Substitutions in an antibody Fv against a DinB-like protein

Our target is a DinB-like domain-containing protein from an Acidobacteriota bacterium.

Target sequence: MRTTELLLDELNRVFGGNAWHGPALRNLLDGVSEKQSVARPLPNAHSILELVVHVGTWMDVVARRLAGNVVDSTTVPDWSDVTKRSWRGVIEELERAQSRLCDAVARMSTDDLQSPVPGKQLTKHEEILGVLNHTVYHSGQISLLKKS

Starting Fv, with VH and VL each numbered sequentially: VH: EVQLQQSGPELVQPGASVKISCKTSGYKFGATEMHWVKQSHGKSLEWIGGINAGILTTSYKQSFKDKATLTVDKSSSTAYMELNSLTSEDSAVYYCATNTPYYWGQGTLVTVSA VL: DILLTQSPAILSVSPGERVSFSCRASQSVSYNLHWFQQRINGSPRLLIEYISNLASGIPSRFSGSGSGTDFTLTINSVESEDIADYYCQQDKGAPPTFGSGTKLEIK

Co-folded model of the target and the binder:
């Protein structure tokens, strides 16, 4: 199995199910009401809605970088204002961001993985592993907040 | 390379259904989303819906929710769109395409006439 | 739904001229704005993704620019093979939407 196929499989597992570590992100979001999504049970922590927007943002940053854009992390709206965002709309945007990220990986050859991300020294392979880990990291936060 | 091969043209009567196939090769079918797009004669492109075979989710533009049904057969790397209760307004060319879309099928002409 | 307004509906230019296609979104689409070419009797072909990235095999005379809600596709020096319809498309919001298109004609 090619390395890109393995990366795609992991991206799908951590998002959509059968992840080795535990519940996939999309499964965790099932049963979260709009009221729950905006709640801040830990006042100094982000809401579930903010976390989902944040995860989707970085999926798109990585998809853009894989497509050839130079995207400086300091220009990314890391934590966007969510006061006018709907929970259903944000979930749909997240699903589409995941799809764009997977498509960007699917179009790559194995040789492309060793190429640097535009404007950075990291390889594309390292960037993909980064966003995969980022998804799992925030899934853990969402899992805890969901129980509050 | 990547190819999306659609089923051939359809001439159907009003009220009938049609099922269009889109067979993929050279692409990771079960990992990304397959989109379906309508183009009526002389008009712009209109997104109908998409299906992600990897997480088994579908999405539809609201106006197509009761018109179109998207399915996949992973074993044959084929996506399908079924259009029901056809009217003359459904006469169009229908495309399948990968995400963004990037790769497109050749299109399937559907003509609805009595 | 996010409306994409393309203008003008028809551009008529001479070979070698510089031409620009306008696309305006009803709300911000961030970087998720893409351009397609469709020649007569052909399928759409991706020209540019994410505002400015040329798709594989697309000649360098094509370029894209813009941000947020206002986007431009430019052909630096039009060739006869560029006779086609041109569409913008956004996939930031659900559902994805296409502009109404601009037809390019060569005088």
């Amino acid at each position: 199995m090619r390395t890109t196929e393995l990366l795609l499989d992991e991206l799908n597992r951590v998002f959509g199910g059968n992840a080795w570590h535990g519940p996939a992100l999309r499964n965790l979001l099932d049963g979260v009401s709009e009221k729950q999504s905006v709640a801040r049970p830990l006042p100094n922590a982000h809401s579930i809605l903010e976390l989902v927007v944040h995860v989707g943002t970085w999926m798109d940053v990585v998809a853009r970088r894989l497509a050839g854009n130079v995207v400086d992390s300091t220009t990314v709206p890391d934590w966007s204002d969510v006061t006018k965002r709907s929970w259903r709309g944000v979930i749909e945007e997240l699903e589409r961001a995941q799809s764009r990220l997977c498509d960007a990986v699917a179009r790559m050859s194995t040789d492309d993985l060793q190429s640097p991300v535009p404007g950075k020294q990291l390889t594309k392979h390292e960037e993909i592993l980064g966003v995969l880990n980022h998804t799992v990291y925030h899934s853990g936060q969402i899992s805890l907040l969901k129980k509050s | 390379e990547v190819q999306l091969q659609q089923s051939g043209p359809e001439l159907v009567q009003p009220g009938a259904s049609v099922k269009i196939s889109c067979k993929t090769s050279g692409y990771k079918f079960g990992a990304t989303e397959m989109h379906w797009v309508k183009q009526s004669h002389g008009k712009s492109l209109e997104w109908i819906g998409g299906i992600n075979a990897g997480i088994l989710t579908t999405s539809y533009k609201q106006s197509f929710k009761d018109k179109a049904t998207l399915t996949v057969d992973k074993s044959s790397s084929t996506a399908y769109m079924e259009l029901n209760s056809l009217t003359s307004e459904d006469s169009a060319v229908y495309y399948c395409a990968t995400n963004t879309p990037y790769y497109w099928g050749q299109g399937t002409l559907v003509t609805v006439s009595a | 739904d996010i409306l994409l307004t393309q203008s003008p509906a028809i551009l008529s230019v001479s070979p070698g001229e510089r031409v620009s296609f306008s696309c305006r979104a009803s709300q911000s689409v961030s970087y998720n704005l893409h351009w397609f070419q469709q020649r007569i009797n052909g399928s759409p072909r991706l020209l540019i993704e994410y505002i400015s990235n040329l798709a594989s095999g697309i000649p360098s005379r094509f370029s894209g620019s813009g941000s947020g809600t206002d986007f431009t596709l430019t052909i630096n020096s039009v060739e006869s093979e560029d006779i086609a319809d041109y569409y913008c498309q956004q996939d930031k919001g659900a559902p994805p939407t296409f502009g109404s298109g601009t037809k390019l004609e060569i005088k």

Every structure here is computed, and every statement about binding is drawn from those predictions rather than from measurement.

Design 1. We begin with VH T57I, which is predicted to bind more tightly than the starting Fv. VH Thr57, in CDR-H2, has no lasting contact with the target, whereas isoleucine rests against the target's Arg26 and Glu95. Charged side chains have hydrocarbon stems, and these plausibly give a larger, nonpolar residue something to lean on. VH Asn99 also gains a backbone hydrogen bond with target Asp103. This design becomes the parent sequence.

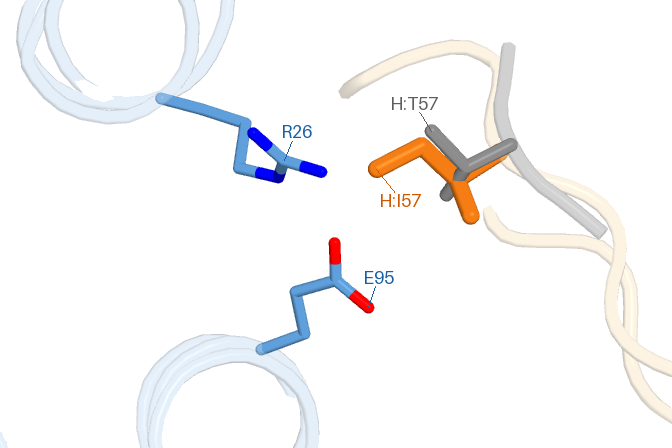
VH T57I beside target Arg26 and Glu95, with the old side chain in gray, the new one in orange and target residues in blue. These views use one predicted model apiece and draw its polar contacts as dashes; a bond that most other predictions lack is treated as absent in the text.

Design 2. With VL N53L, predicted binding is about the same. In the parent sequence, VL Asn53 of CDR-L2 lies against target Gly68, and leucine reaches both that glycine and Ala67. The extra nonpolar contact apparently adds little, so asparagine stays.

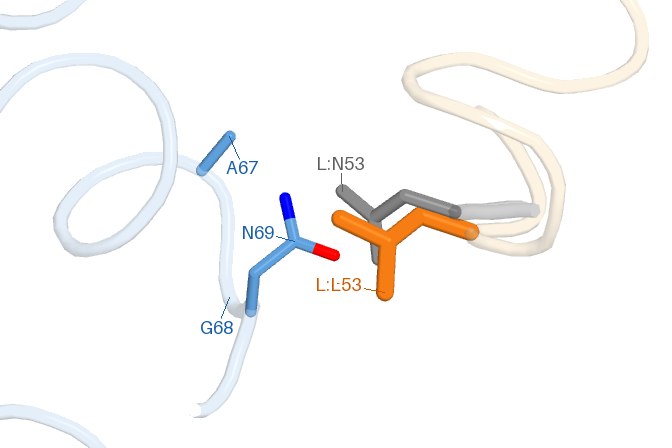
VL N53L with target Ala67, Gly68 and Asn69.

Design 3. VL N53Q is about as likely to bind as the parent sequence, by the model. Glutamine keeps the amide on a longer chain and, like leucine, touches target Ala67 and Gly68. Elsewhere, target Asp103 loses its packing with VH Thr32 and its backbone hydrogen bond with VH Asn99. VL position 53 seems to tolerate polar and nonpolar residues alike, and the parent sequence is unchanged.

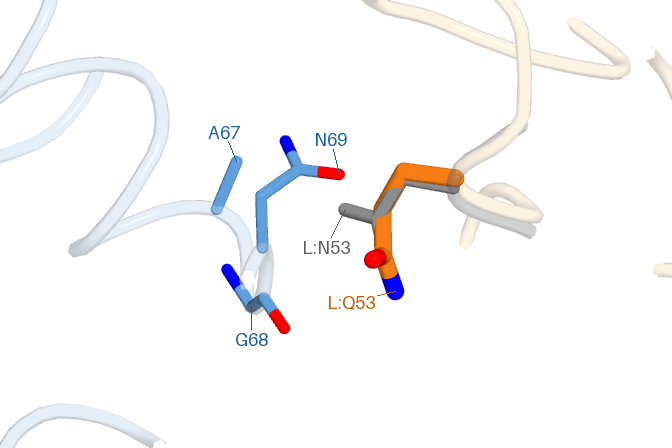
VL N53Q near target Ala67, Gly68 and Asn69.

Design 4. Next is VH N52T, and it is predicted to bind more weakly. VH Asn52 in CDR-H2 only grazes target Ser99, and threonine finds no stable partner. Although VH Thr32 picks up target Cys102, VH Ile57 leaves target Glu95 and VH Asn99 loses its backbone bond with target Asp103. The cost may therefore be indirect, through the way neighboring residues sit. We keep the asparagine.

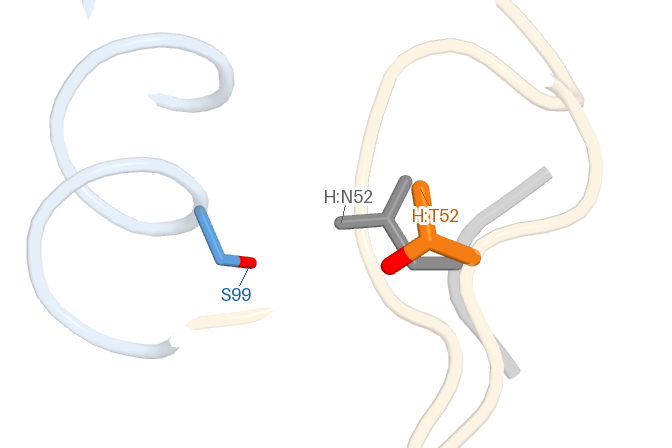
VH N52T next to target Ser99.

Design 5. The pair VH N52F + VH I55F makes binding less likely, by the model. In CDR-H2, VH Phe52 makes fuller contact with target Ser99 than asparagine does. But where VH Ile55 covers target Asn12, Phe15 and Gly16, its replacement misses Phe15. Packing with target Glu5 and Glu95 also disappears, as does the hydrogen bond from VH Glu33 to target Ser99. Two rings may crowd this loop, though we cannot separate their effects. Neither is kept.

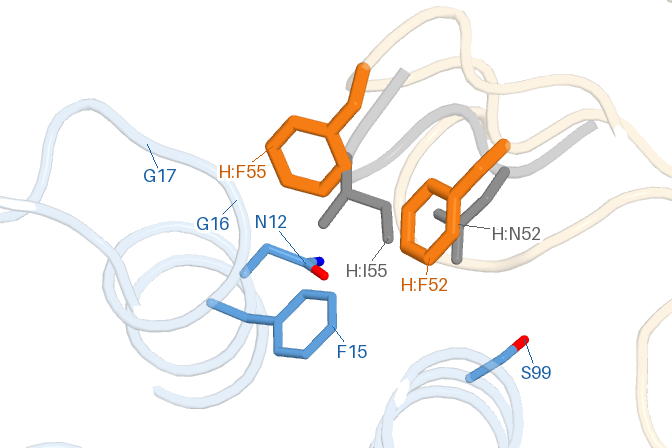
VH N52F + VH I55F with target Asn12, Phe15, Gly16 and Ser99.

Design 6. VL E49D is predicted to bind far more weakly. VL Glu49 is a framework residue, yet it forms a salt bridge with target Arg107. Aspartate has the same charge on a chain one carbon shorter, and the bridge vanishes, along with the packing of VH Tyr103 on that arginine. The likely lesson is that a charge needs enough reach to meet its partner. Glutamate remains.

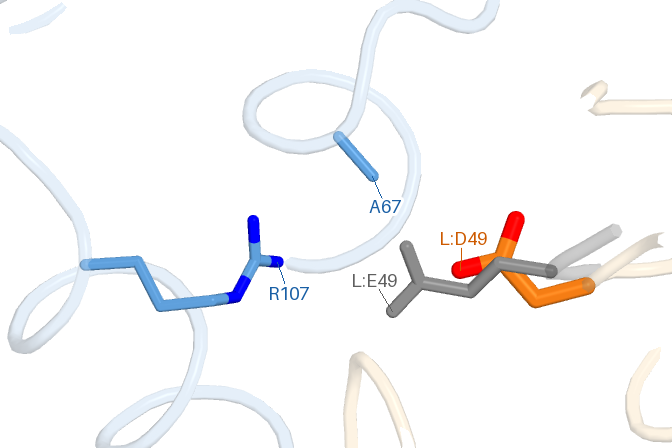
VL E49D alongside target Ala67 and Arg107.

Design 7. For VL K92P, the prediction is weaker binding. VL Lys92 in CDR-L3 brushes target Glu93, Arg96 and Arg100, while proline brushes only Glu93. VH Asn99 also trades its backbone bond with target Asp103 for packing on Ser99 and Arg100. Proline restricts the backbone and may disturb the loop, but such light contacts do not settle the cause. The substitution is dropped.

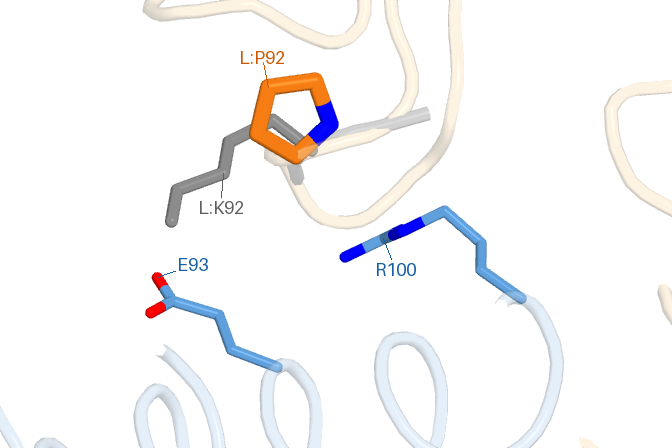
VL K92P with target Glu93 and Arg100.

Design 8. VH I55F + VL A94K is less likely to bind, by the model. This time VH Phe55 retains target Asn12, Phe15 and Gly16 and adds Gln98. In CDR-L3, VL Ala94 skims target Glu92 and Arg96, whereas lysine lies along Arg96 and forms a salt bridge with Glu95. VH Asn99 again loses its backbone bond with target Asp103, but the contacts are mostly gains and do not explain the result. The parent sequence stands.

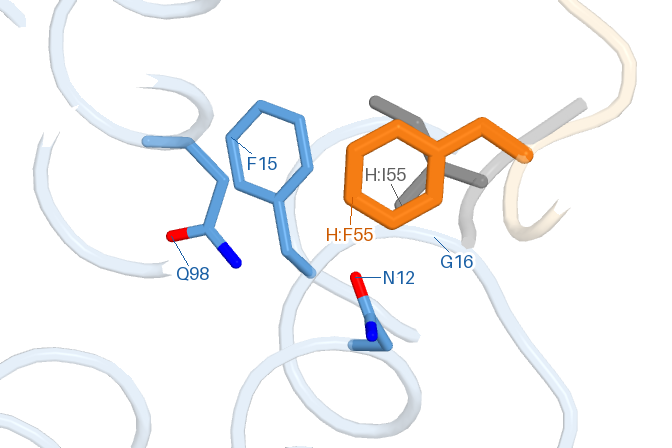
VH I55F among target Asn12, Phe15, Gly16 and Gln98.

Design 9. VH N99L + VL N32F leaves predicted binding essentially unchanged. In CDR-H3, VH Asn99 hydrogen-bonds with target Ser99 and Asp103, and leucine exchanges those bonds for packing against Ser99 and Arg100. In CDR-L1, VL Phe32 settles onto target Asp60 and Arg100, which asparagine scarcely reaches. Added packing may offset the lost polar contacts. The pair is not carried forward.

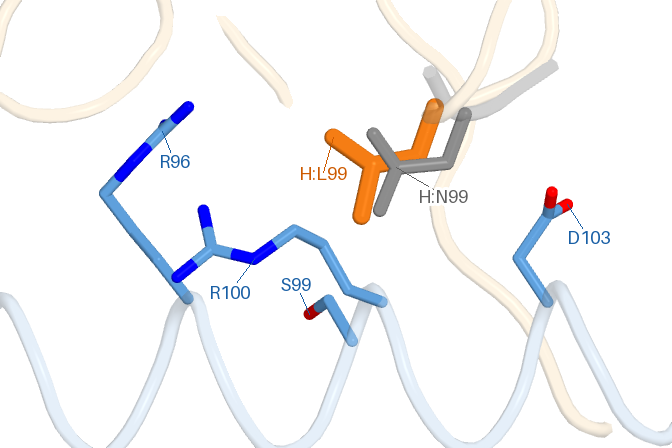
VH N99L with target Arg96, Ser99, Arg100 and Asp103.

Design 10. With VL Y31F + VL Y50E, the Fv is predicted to bind much more weakly. At VL position 31 in CDR-L1, either ring rests on target Arg64. VL Tyr50 in CDR-L2 covers target Arg64 and Ala67, and glutamate swaps that coverage for a salt bridge to Arg64. VH also loses contact with target Phe15 and Glu95. Perhaps an ion pair cannot replace the broad face of a ring, although neither substitution is tested alone. Both tyrosines stay.

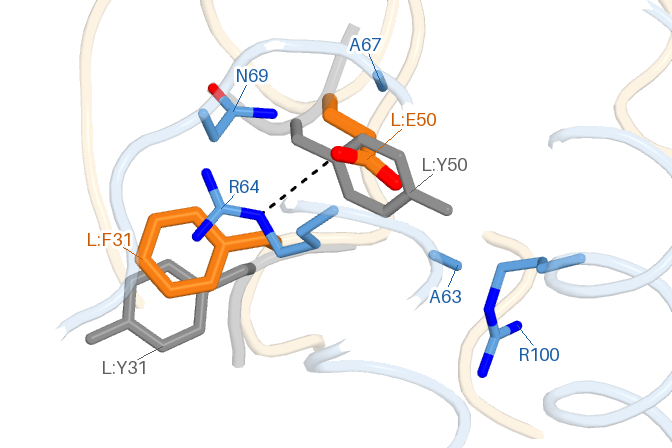
VL Y31F + VL Y50E around target Ala63, Arg64, Ala67 and Arg100.

Design 11. Now take VH E33A + VH N99L + VH Y102F + VL A94K, a combination predicted to bind more tightly. In CDR-H1, VH Ala33 gives up the glutamate's hydrogen bond to target Ser99. VH Leu99 loses the asparagine's hydrogen bonds and lies against target Asp103 and Arg107, while VH Thr100 now bonds with that aspartate. VH Phe102, also in CDR-H3, keeps the tyrosine's contact with target Arg107, and VL Lys94 turns a faint touch on target Glu92 into a salt bridge. Removing an acid near target Asp103 may help, but no single substitution earns the credit. Two of them have already appeared without a gain, so context may matter. All four enter the parent sequence.

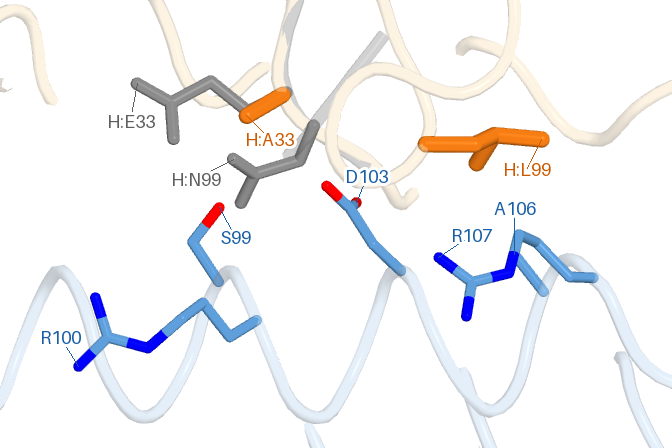
VH E33A + VH N99L with target Ser99, Arg100, Asp103 and Arg107.

Design 12. By the model, VH N52Q + VL Y50D is far less likely to bind. In the parent sequence, VH Asn52 just reaches target Ser99, and VL Tyr50 covers target Arg64 and Ala67. The new Fv cannot be placed reliably on the target, so there are no new contacts to interpret. The result fits a need for the VL ring, but the VH substitution could also contribute. Both are discarded.

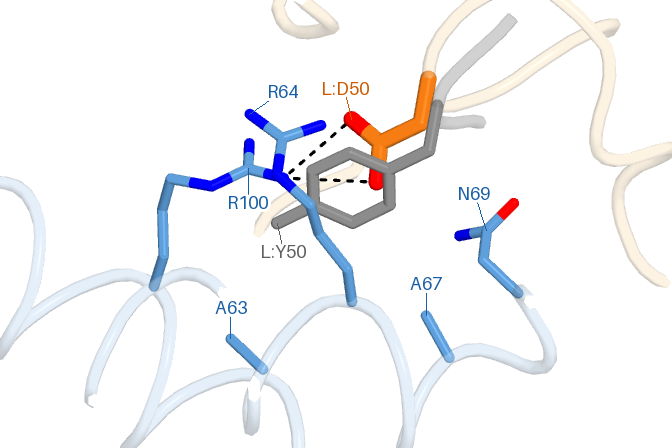
VL Y50D shown with target Ala63, Arg64, Ala67 and Asn69.

Design 13. On its own, VH I55F is predicted to bind far more weakly. The ring keeps the isoleucine's contacts with target Asn12 and Gly16 but loses Phe15. Here the cost belongs to one substitution. Because design 8 retains target Phe15 and still falls behind, the broader inference is that a compact, branched side chain fits this patch better than a large, flat ring. Isoleucine is retained.

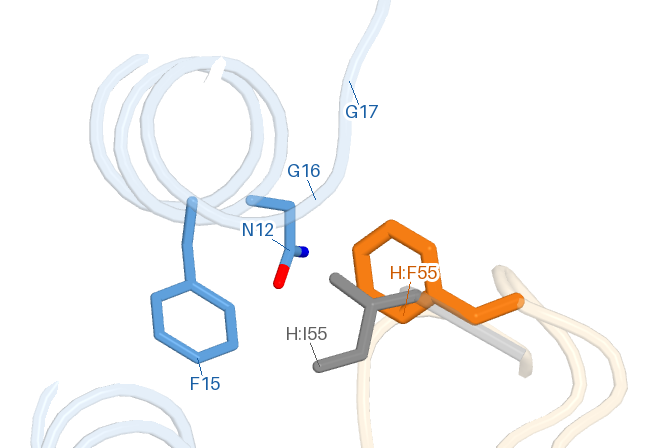
VH I55F beside target Asn12, Phe15, Gly16 and Gly17.

Design 14. VL Y31H makes no clear difference to predicted binding. Like tyrosine, histidine lays a ring against target Arg64, and it adds a hydrogen bond there. That bond may be worth little because both partners could otherwise bond with water. The parent sequence keeps its tyrosine.

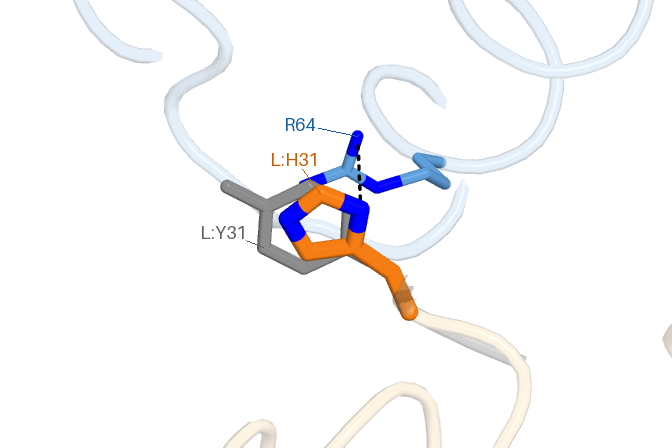
VL Y31H next to target Arg64.

Design 15. For VH L99R + VL Y31M, the model predicts much weaker binding. Where VH Leu99 offers packing, arginine makes a salt bridge with target Asp103 and a backbone hydrogen bond with Arg107. VL Met31 still touches target Arg64. However, VH Thr100 loses its hydrogen bonds to target Asp103. The new arginine may compete for that aspartate or repel target Arg107, and losing the VL ring could matter too. Neither substitution is adopted.

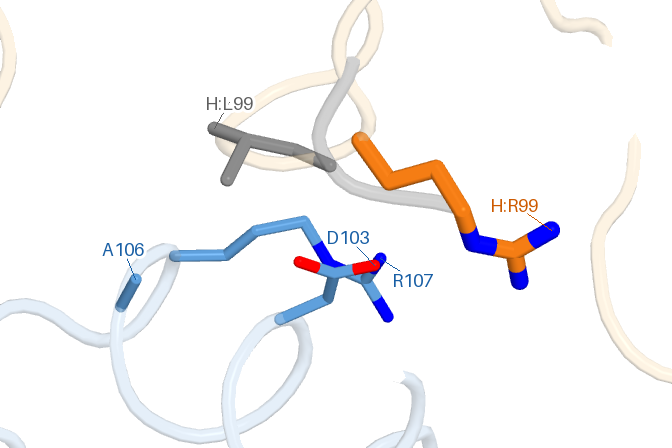
VH L99R with target Asp103, Ala106 and Arg107.

Design 16. VH T100G + VL N32F is predicted to bind more tightly. In CDR-H3, glycine gives up the threonine's side-chain hydrogen bond to target Asp103 but preserves the backbone one, and VH Leu99 no longer rests on that aspartate. VL Phe32 spreads across target Asp60 and Arg100, where asparagine only grazes Arg100. The same ring contacts bring no net gain in design 9, so the benefit may come from the glycine, or from the ring in its new setting. Both substitutions are kept.

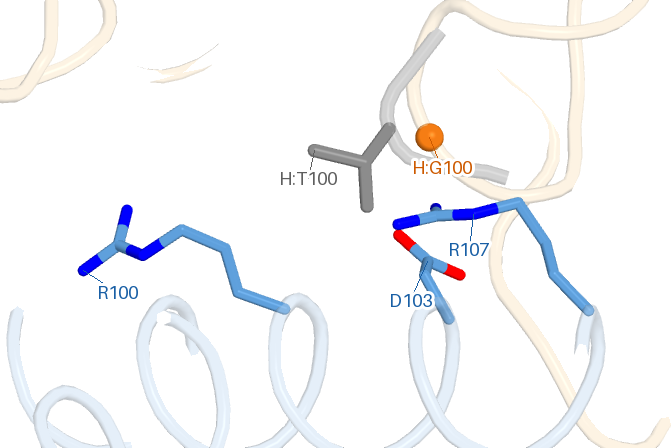
VH T100G near target Arg100, Asp103 and Arg107.

Design 16 is the best overall, and it is predicted to bind far more tightly than the starting Fv, with a confidently modelled interface. It carries E33A + T57I + N99L + T100G + Y102F in VH and N32F + A94K in VL.

Final Fv: VH: EVQLQQSGPELVQPGASVKISCKTSGYKFGATAMHWVKQSHGKSLEWIGGINAGILITSYKQSFKDKATLTVDKSSSTAYMELNSLTSEDSAVYYCATLGPFYWGQGTLVTVSA VL: DILLTQSPAILSVSPGERVSFSCRASQSVSYFLHWFQQRINGSPRLLIEYISNLASGIPSRFSGSGSGTDFTLTINSVESEDIADYYCQQDKGKPPTFGSGTKLEIK

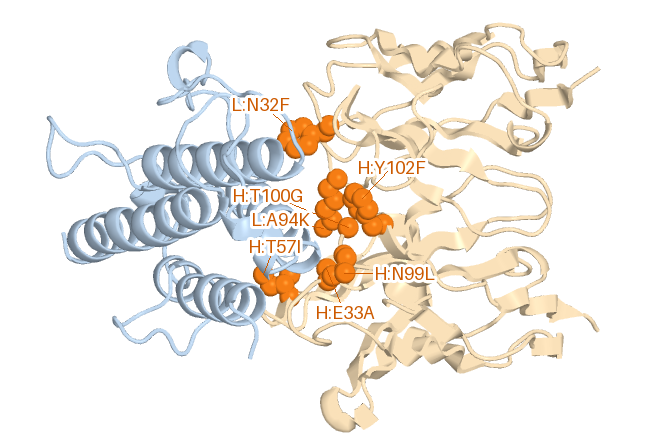
The whole final complex, with the target in pale blue, the Fv in pale orange and side chains that differ from the start as orange spheres.

So what does this target want from a binder? The predictions favor surrounding its arginines with nonpolar surface and well-placed acids. Target Arg107 takes a salt bridge from VL Glu49 and packing from VH Leu99 and VH Phe102. Target Arg100 likewise pairs with VL Asp91 and lies against VL Phe32. Target Arg64 is met by rings, VL Tyr50 and either tyrosine or histidine at VL position 31.

Elsewhere, the model favors branched aliphatic side chains, with VH Ile55 on target Asn12, Phe15 and Gly16, and VH Ile57 on target Glu95. As parts of combinations, it also favors a small residue at VH position 33, a backbone hydrogen bond from VH Gly100 to target Asp103, and VL Lys94 opposite target Glu92.

The predictions argue against shortening VL Glu49, and against phenylalanine at VH position 55, threonine at VH position 52 or proline at VL position 92. On the less direct evidence of paired substitutions, they also discourage an acid in place of VL Tyr50 and an arginine at VH position 99, even where a new salt bridge appears.